# Editing a minibinder against OV-16 antigen

The target, OV-16 antigen: MAFELLYWLIFISFSSISALEVQCDLDKFRSSNIVPKIIPTTPQSPLLIEFNRKSVTCGNEMTRTETKNPPTVMDFPAEKQKLYTMIMFDPDALTPQNPNLANFRHWLVENIPGNKVNDGDLVSFYTPPAPPDYSDPHRYIFLIYEQPEKLKDNFDGVKRTNFDVKKFVQDRGLKGPIAGNFFYLKH

The starting binder: MSLYEDFKYSEKEFKELEEYANSIDDPEFRELFLEVVKALKSGKLSSDKAADLLYAFMIVVDALLPSMTKEEKKAFIKAVREVVKKGR

The two are predicted to dock like this:
């Protein structure tokens, strides 16, 4: 009786701490139809993302005001000696019902040393979410991939529409995604 | 860098914007994009207005331009220039 209550309290404490510390329920990648349709596998860990103290929590709503500037915090479980690629994209451009410009690439950073995203090579600068005012909400997806080596990329970082994220990942031998998150935003 | 400030492009980002402009085959649209970049560098455009304009411009160039009529191109160019002239 007393031992089982103690064990239960320890178990509840670990579960409660995990639940309170998880900023992103990764199962939302499946229930929001991102996995397996847009990317083949769920991220291994949450990507910590804050926009001026507001956290992204895997499918929460964000506003254009909140996302007009890049995230103020990004963090993920990086190995210090490895390089990473960060991709932000919208699979719903111009609308979720007719996503004829998908994916739209909002941000691309390559050769990120460890977890220091701002020290990476900027391939596509951060373009804030700006979905049409008549559209249903769009998904804005952030993924971190591990690179097998430093990229000397001649990828066209300028063209943003019709970005084939699966092909991009495959062509570069990228592993993961090791971290990810997403939010919904409407005008 | 994880800075929360007013939307300001770094020197690295302005270089990318100029490279984007140079990739535009249509010379009028290339010149127009460079006008937008210049207005952004000078602080003439608010950050929200600049973001909306750059986003719309990239969609037009990347997806719509090959099928636009000359009249549609002229209308777009005029609209962009009016936004840049007002600056607010």
């Amino acid at each position: 009786m007393a031992f089982e209550l103690l064990y239960w309290l320890i178990f509840i404490s670990f579960s409660s701490i995990s639940a309170l510390e998880v900023q992103c329920d990764l199962d939302k990648f499946r229930s929001s139809n991102i996995v397996p349709k847009i990317i083949p596998t769920t991220p291994q860990s949450p990507l910590l993302i804050e926009f001026n103290r507001k956290s992204v929590t895997c499918g929460n709503e964000m506003t254009r005001t909140e996302t007009k500037n890049p995230p103020t915090v990004m963090d993920f479980p990086a190995e210090k000696q490895k390089l990473y690629t960060m991709i932000m994209f919208d699979p719903d451009a111009l609308t979720p019902q007719n996503p004829n410009l998908a994916n739209f690439r909002h941000w691309l950073v390559e050769n990120i040393p460890g977890n220091k995203v701002n020290d990476g090579d900027l391939v596509s600068f951060y373009t804030p979410p700006a979905p049409p005012d008549y559209s249903d909400p769009h998904r804005y997806i952030f993924l971190i991939y591990e690179q097998p080596e430093k990229l000397k990329d001649n990828f066209d970082g300028v063209k943003r529409t019709n970005f084939d994220v699966k092909k991009f990942v495959q062509d570069r031998g990228l592993k993961g995604p090791i971290a990810g998150n997403f939010f919904y935003l409407k005008h | 860098m994880s800075l929360y400030e007013d939307f300001k492009y770094s020197e690295k980002e302005f270089k990318e914007l100029e490279e984007y402009a140079n990739s535009i085959d249509d010379p009028e649209f290339r010149e127009l994009f460079l006008e937008v970049v210049k207005a952004l560098k000078s602080g003439k455009l608010s950050s929200d207005k600049a973001a909306d304009l750059l986003y719309a411009f990239m969609i037009v160039v990347d997806a719509l331009l090959p099928s636009m009529t000359k009249e549609e191109k002229k209308a777009f160019i005029k609209a962009v220039r009016e936004v840049v002239k007002k600056g607010r």

Every structure and outcome here is a model's prediction, and none has been checked by experiment.

## 1. D52P

The first round tried D52P, in the binder's third helix, and predicted binding was essentially unchanged. The aspartate had formed a salt bridge with target R64, which the proline only grazed. That bridge seemed to contribute little, and even proline, usually awkward in a helix, was tolerated. The parent sequence, meaning the best design so far, kept D52.

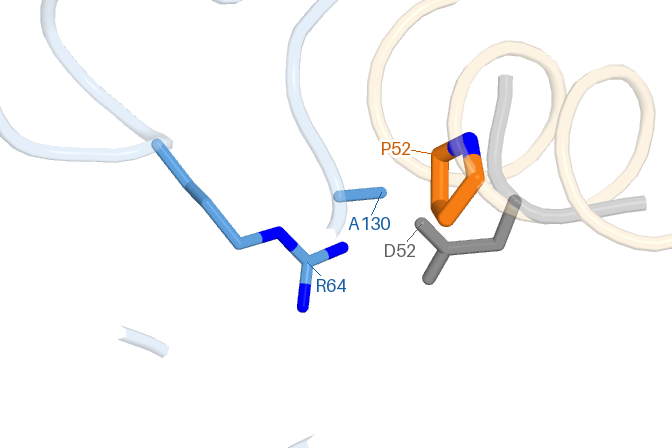
D52P beside target R64 and A130, with the old side chain in gray, the new one in orange and target residues in blue. The close-ups each come from a single predicted structure, whose polar contacts are dashed; the discussion ignores those that don't recur across predictions.

## 2. D62E

Further along that helix, D62E brought a large predicted gain. The aspartate had rested against target K159 and T161 and hydrogen-bonded to the backbone of R160 and T161. Glutamate kept all of this, adding packing against R160 and another hydrogen bond to T161. Elsewhere, binder E16 gained a salt bridge with target R160, and binder I59 met target L101.

The charge was the same, so the likely advantage was reach: one extra methylene let the acid settle against this target loop. The edit entered the parent sequence.

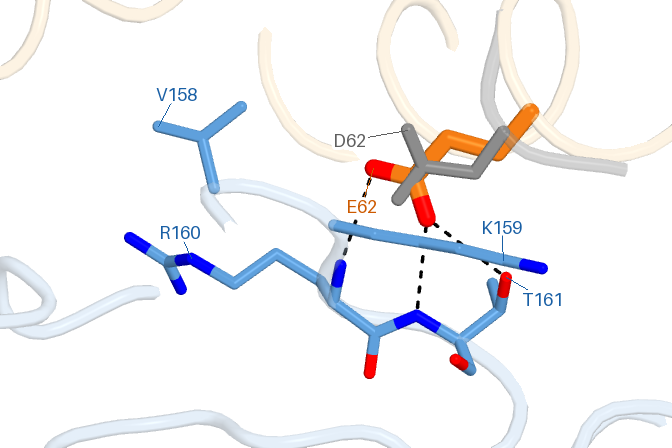
D62E with target V158, K159, R160 and T161.

## 3. I59A

I59A, one helical turn away, ranked far lower and was dropped. Isoleucine had lain against target L101 and F104, whereas with alanine the binder could not be placed reliably at all. A lone methyl group was presumably too small to cover this hydrophobic patch.

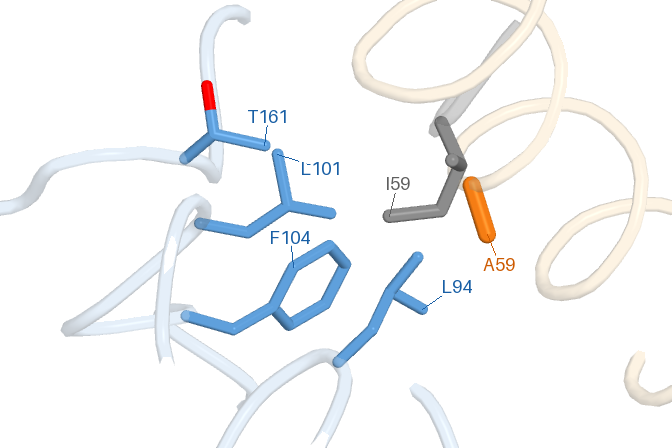
I59A with target L94, L101, F104 and T161.

## 4. F7E+Y55H

F7E+Y55H left the ranking about level, and the parent sequence stood. In the binder's opening loop, F7 had touched target N69 and P70, while glutamate found no lasting partner. In the third helix, histidine kept the tyrosine's contacts with target F104, T127 and A130 but lost H106.

Binder K8 gained a hydrogen bond to the target's K68 backbone and binder Y9 met target F125, although binder I59 left target L101. Perhaps the smaller ring sufficed and the loop compensated.

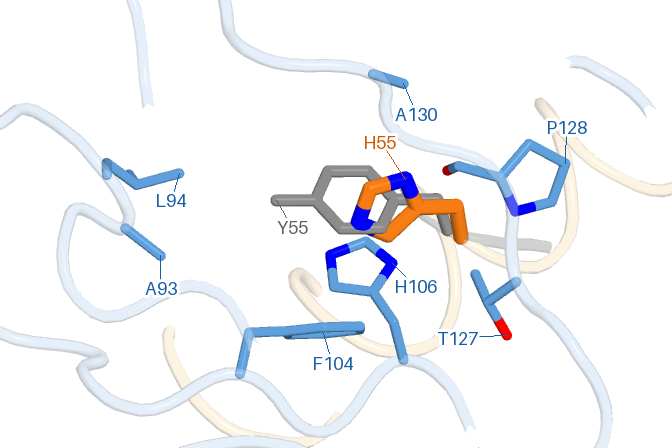
Y55H amid target residues including F104, H106, T127 and A130.

## 5. D48F+D52A

With D48F+D52A, both in the third helix, predicted binding was reduced, and neither edit was kept. Binder D48 and D52 had formed salt bridges with target K68 and R64, respectively. Phenylalanine leaned on both basic residues without balancing their charge, and alanine hardly reached R64. Since the first round had given up one bridge harmlessly, the cost may have come from position 48 or from losing both together.

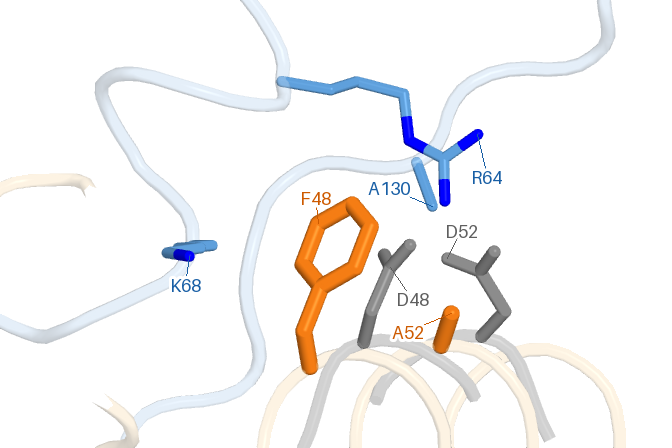
D48F+D52A with target R64, K68 and A130.

## 6. K12E

K12E, in the binder's first helix, produced a large predicted loss. Lysine had hydrogen-bonded to the backbone of target G120 and lain along L122; the variant had no dependable binding arrangement. Lysine can donate a hydrogen bond to a backbone carbonyl, whereas the shorter, negative glutamate cannot, which plausibly explained the loss. K12 stayed.

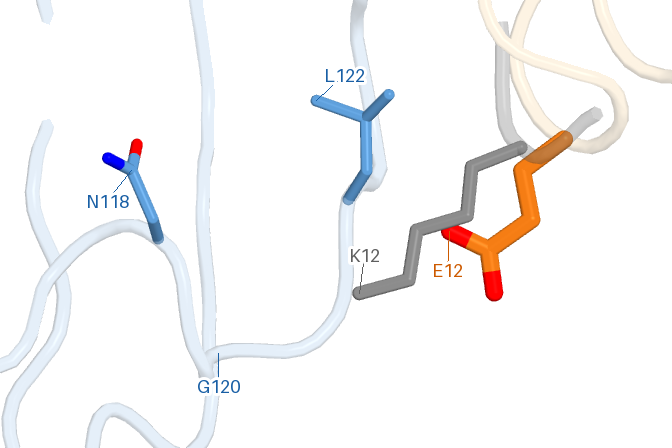
K12E with target N118, G120 and L122.

## 7. S47E+E62Y

Predicted affinity was far lower with S47E+E62Y, and this third-helix pair was discarded. Binder S47 had had no consistent contact, while E62 had gripped the target loop from K159 to T161. Afterwards, the binder's placement was too uncertain to read contacts from. A bulky ring replacing the hydrogen-bonded acid was the likelier cause, though neither edit was tried alone.

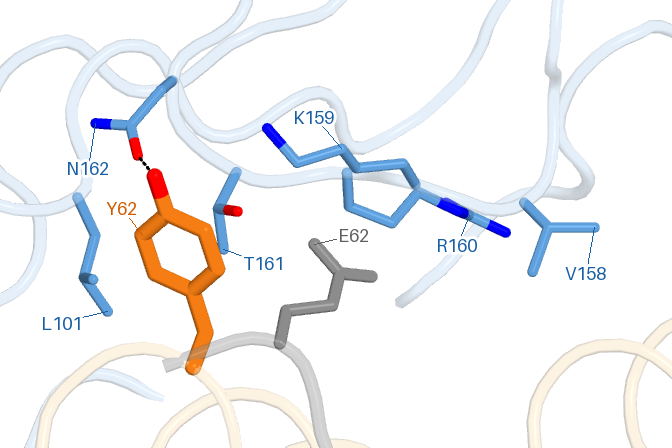
E62Y with target L101 and the stretch from V158 to N162.

## 8. E19R

Back in the first helix, E19R improved predicted binding and joined the parent sequence. Glutamate had made no stable contact, but arginine hydrogen-bonded to the backbone of target D156. Its length and donor groups probably suited that loop. Binder Y4 also gained contact with target E66, binder S23 met target V158, and the backbone of binder E5 bonded to target N69.

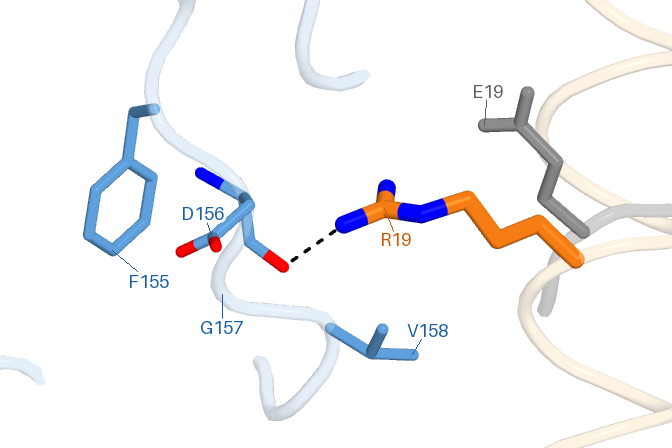
E19R with target F155, D156, G157 and V158.

## 9. E16V+L17M

The modelled interface improved with E16V+L17M, and both first-helix edits were carried forward. Binder E16 had touched target S124 and F125, bonded to the F125 backbone and formed a salt bridge with R160. Valine traded those polar links for nonpolar contact with L122 and F125. Methionine, like the leucine before it, sat against F125.

Binder K12 gained a hydrogen bond to the target's N118 backbone, while binder R19 lost its bond to D156. Covering this hydrophobic surface may have been worth more than the lost bonds, but the credit belonged to the pair.

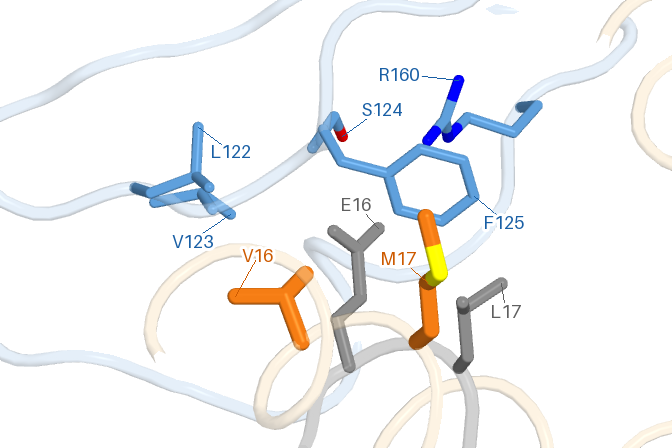
E16V+L17M with target L122, V123, S124, F125 and R160.

## 10. M58F+E62I

M58F+E62I, in the third helix, ranked lower and was set aside. Phenylalanine kept the methionine's contacts with target F125 and R160 and exchanged T127 for F104. Isoleucine touched target V158 and R160 but made none of the glutamate's hydrogen bonds. Binder Y55 also lost target T127, while binder Y9, Y20 and S47 picked up contacts.

As in round 7, the result suggested that position 62 needed a hydrogen-bond acceptor, although a second edit again blurred the cause.

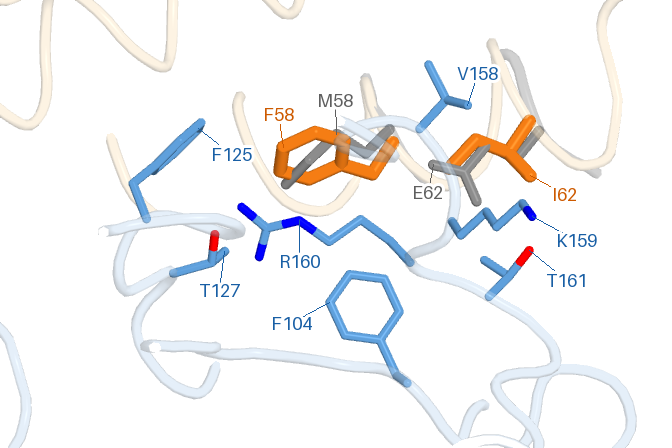
M58F+E62I with target residues including F104, F125, R160 and T161.

## 11. L3P+F7Y

L3P+F7Y, in the binder's opening loop, raised predicted affinity and became part of the parent sequence. Leucine had only brushed target N52; with proline, the binder's backbone hydrogen-bonded to target K68. Tyrosine kept the ring contacts with target N69 and P70, though the backbone bond from position 7 to N69 disappeared. Proline may have stiffened the loop in a useful shape, but the two contributions were not separated.

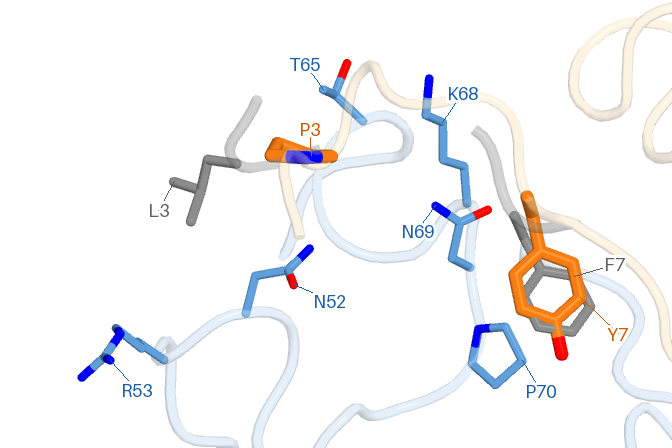
L3P+F7Y with target residues including N52, K68, N69 and P70.

## 12. M1Q

M1Q made no appreciable difference to predicted binding and was not adopted. At the binder's very tip, methionine had scarcely met target N52, and glutamine held no regular contact. There was apparently little here to lose.

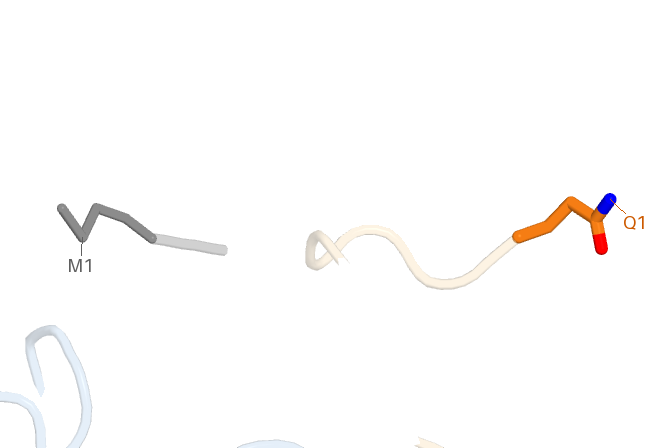
M1Q, with the old binder laid onto the new pose and no target residue near enough to draw.

## 13. M17L+Y20L

With M17L+Y20L, in the first helix, the modelled interface deteriorated, so the parent sequence was retained. Position 17 still touched target F125. Binder Y20 had rested on target V158, and leucine reached F125, F155 and G157 as well. Binder R19 shifted from V158 to F155, and binder Y4 and I59 gained contacts.

The added contacts did not explain the loss. Either the tyrosine ring mattered or leucine was a poorer fit at position 17, or perhaps both.

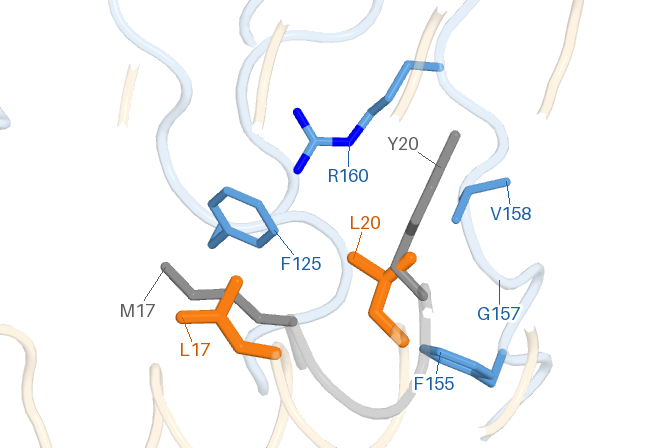
M17L+Y20L with target F125, F155, G157, V158 and R160.

## 14. P3T

P3T ranked about level with the parent sequence, which kept its proline. Threonine gave up the loop's backbone hydrogen bond to target K68 and settled against N52, while binder D48 gained packing against K68. The exchange looked even, suggesting that proline was not essential.

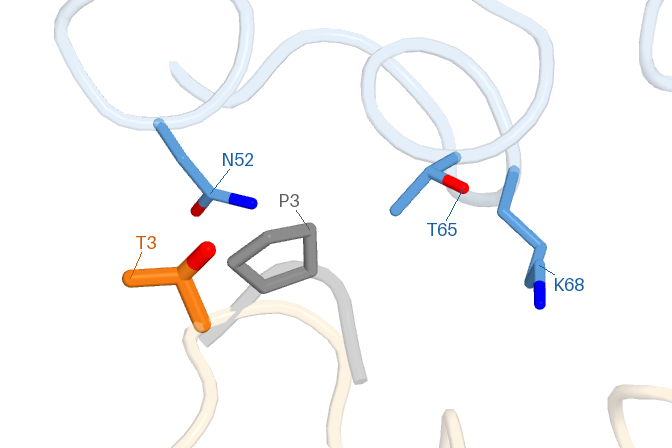
P3T with target N52, T65 and K68.

## 15. M17V

Predicted binding was about unchanged by M17V, and methionine stayed. Both side chains reached from the first helix to target F125. Binder S23 gained contact with target V158 as binder R19 lost it, and binder L54 left F125. A smaller hydrophobic residue appeared sufficient here.

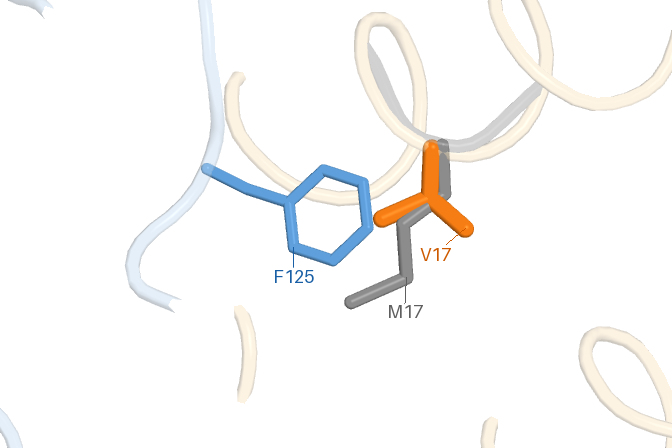
M17V beside target F125.

## What the target wanted from a binder

The best design came from round 11, carried L3P+F7Y+E16V+L17M+E19R+D62E, and ranked far higher than the start.

Its sequence: MSPYEDYKYSEKEFKVMERYANSIDDPEFRELFLEVVKALKSGKLSSDKAADLLYAFMIVVEALLPSMTKEEKKAFIKAVREVVKKGR

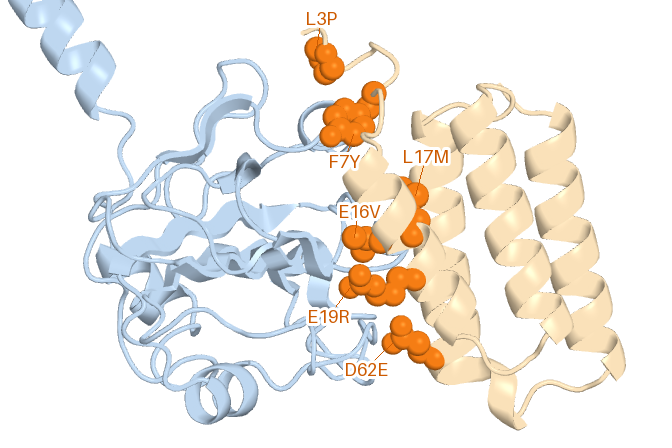
The whole final complex, with the target in pale blue, the binder in pale orange and side chains that differ from the start as orange spheres.

The predictions depended most clearly on three binder positions. They favored glutamate at 62, hydrogen-bonding to target R160 and T161; a substantial hydrophobic side chain, isoleucine, at 59, near target L101 and F104; and lysine at 12, reaching the target backbone at N118 and G120.

Around these, they favored nonpolar residues at binder positions 16 and 17 over target L122 and F125, arginine at 19 beside target V158, and the pairing of P3 with Y7 along target K68 to P70. Binder Y20, Y55 and M58 supplied further packing, although their individual roles were never isolated. Positions 1, 3, 17 and 52 each tolerated a single replacement.

The edits to avoid, by these predictions, were shrinking position 59 to alanine and reversing the charge at 12. Paired edits also argued, less directly, against an aromatic or aliphatic residue at 62, leucines at both 17 and 20, and removing both acids at 48 and 52.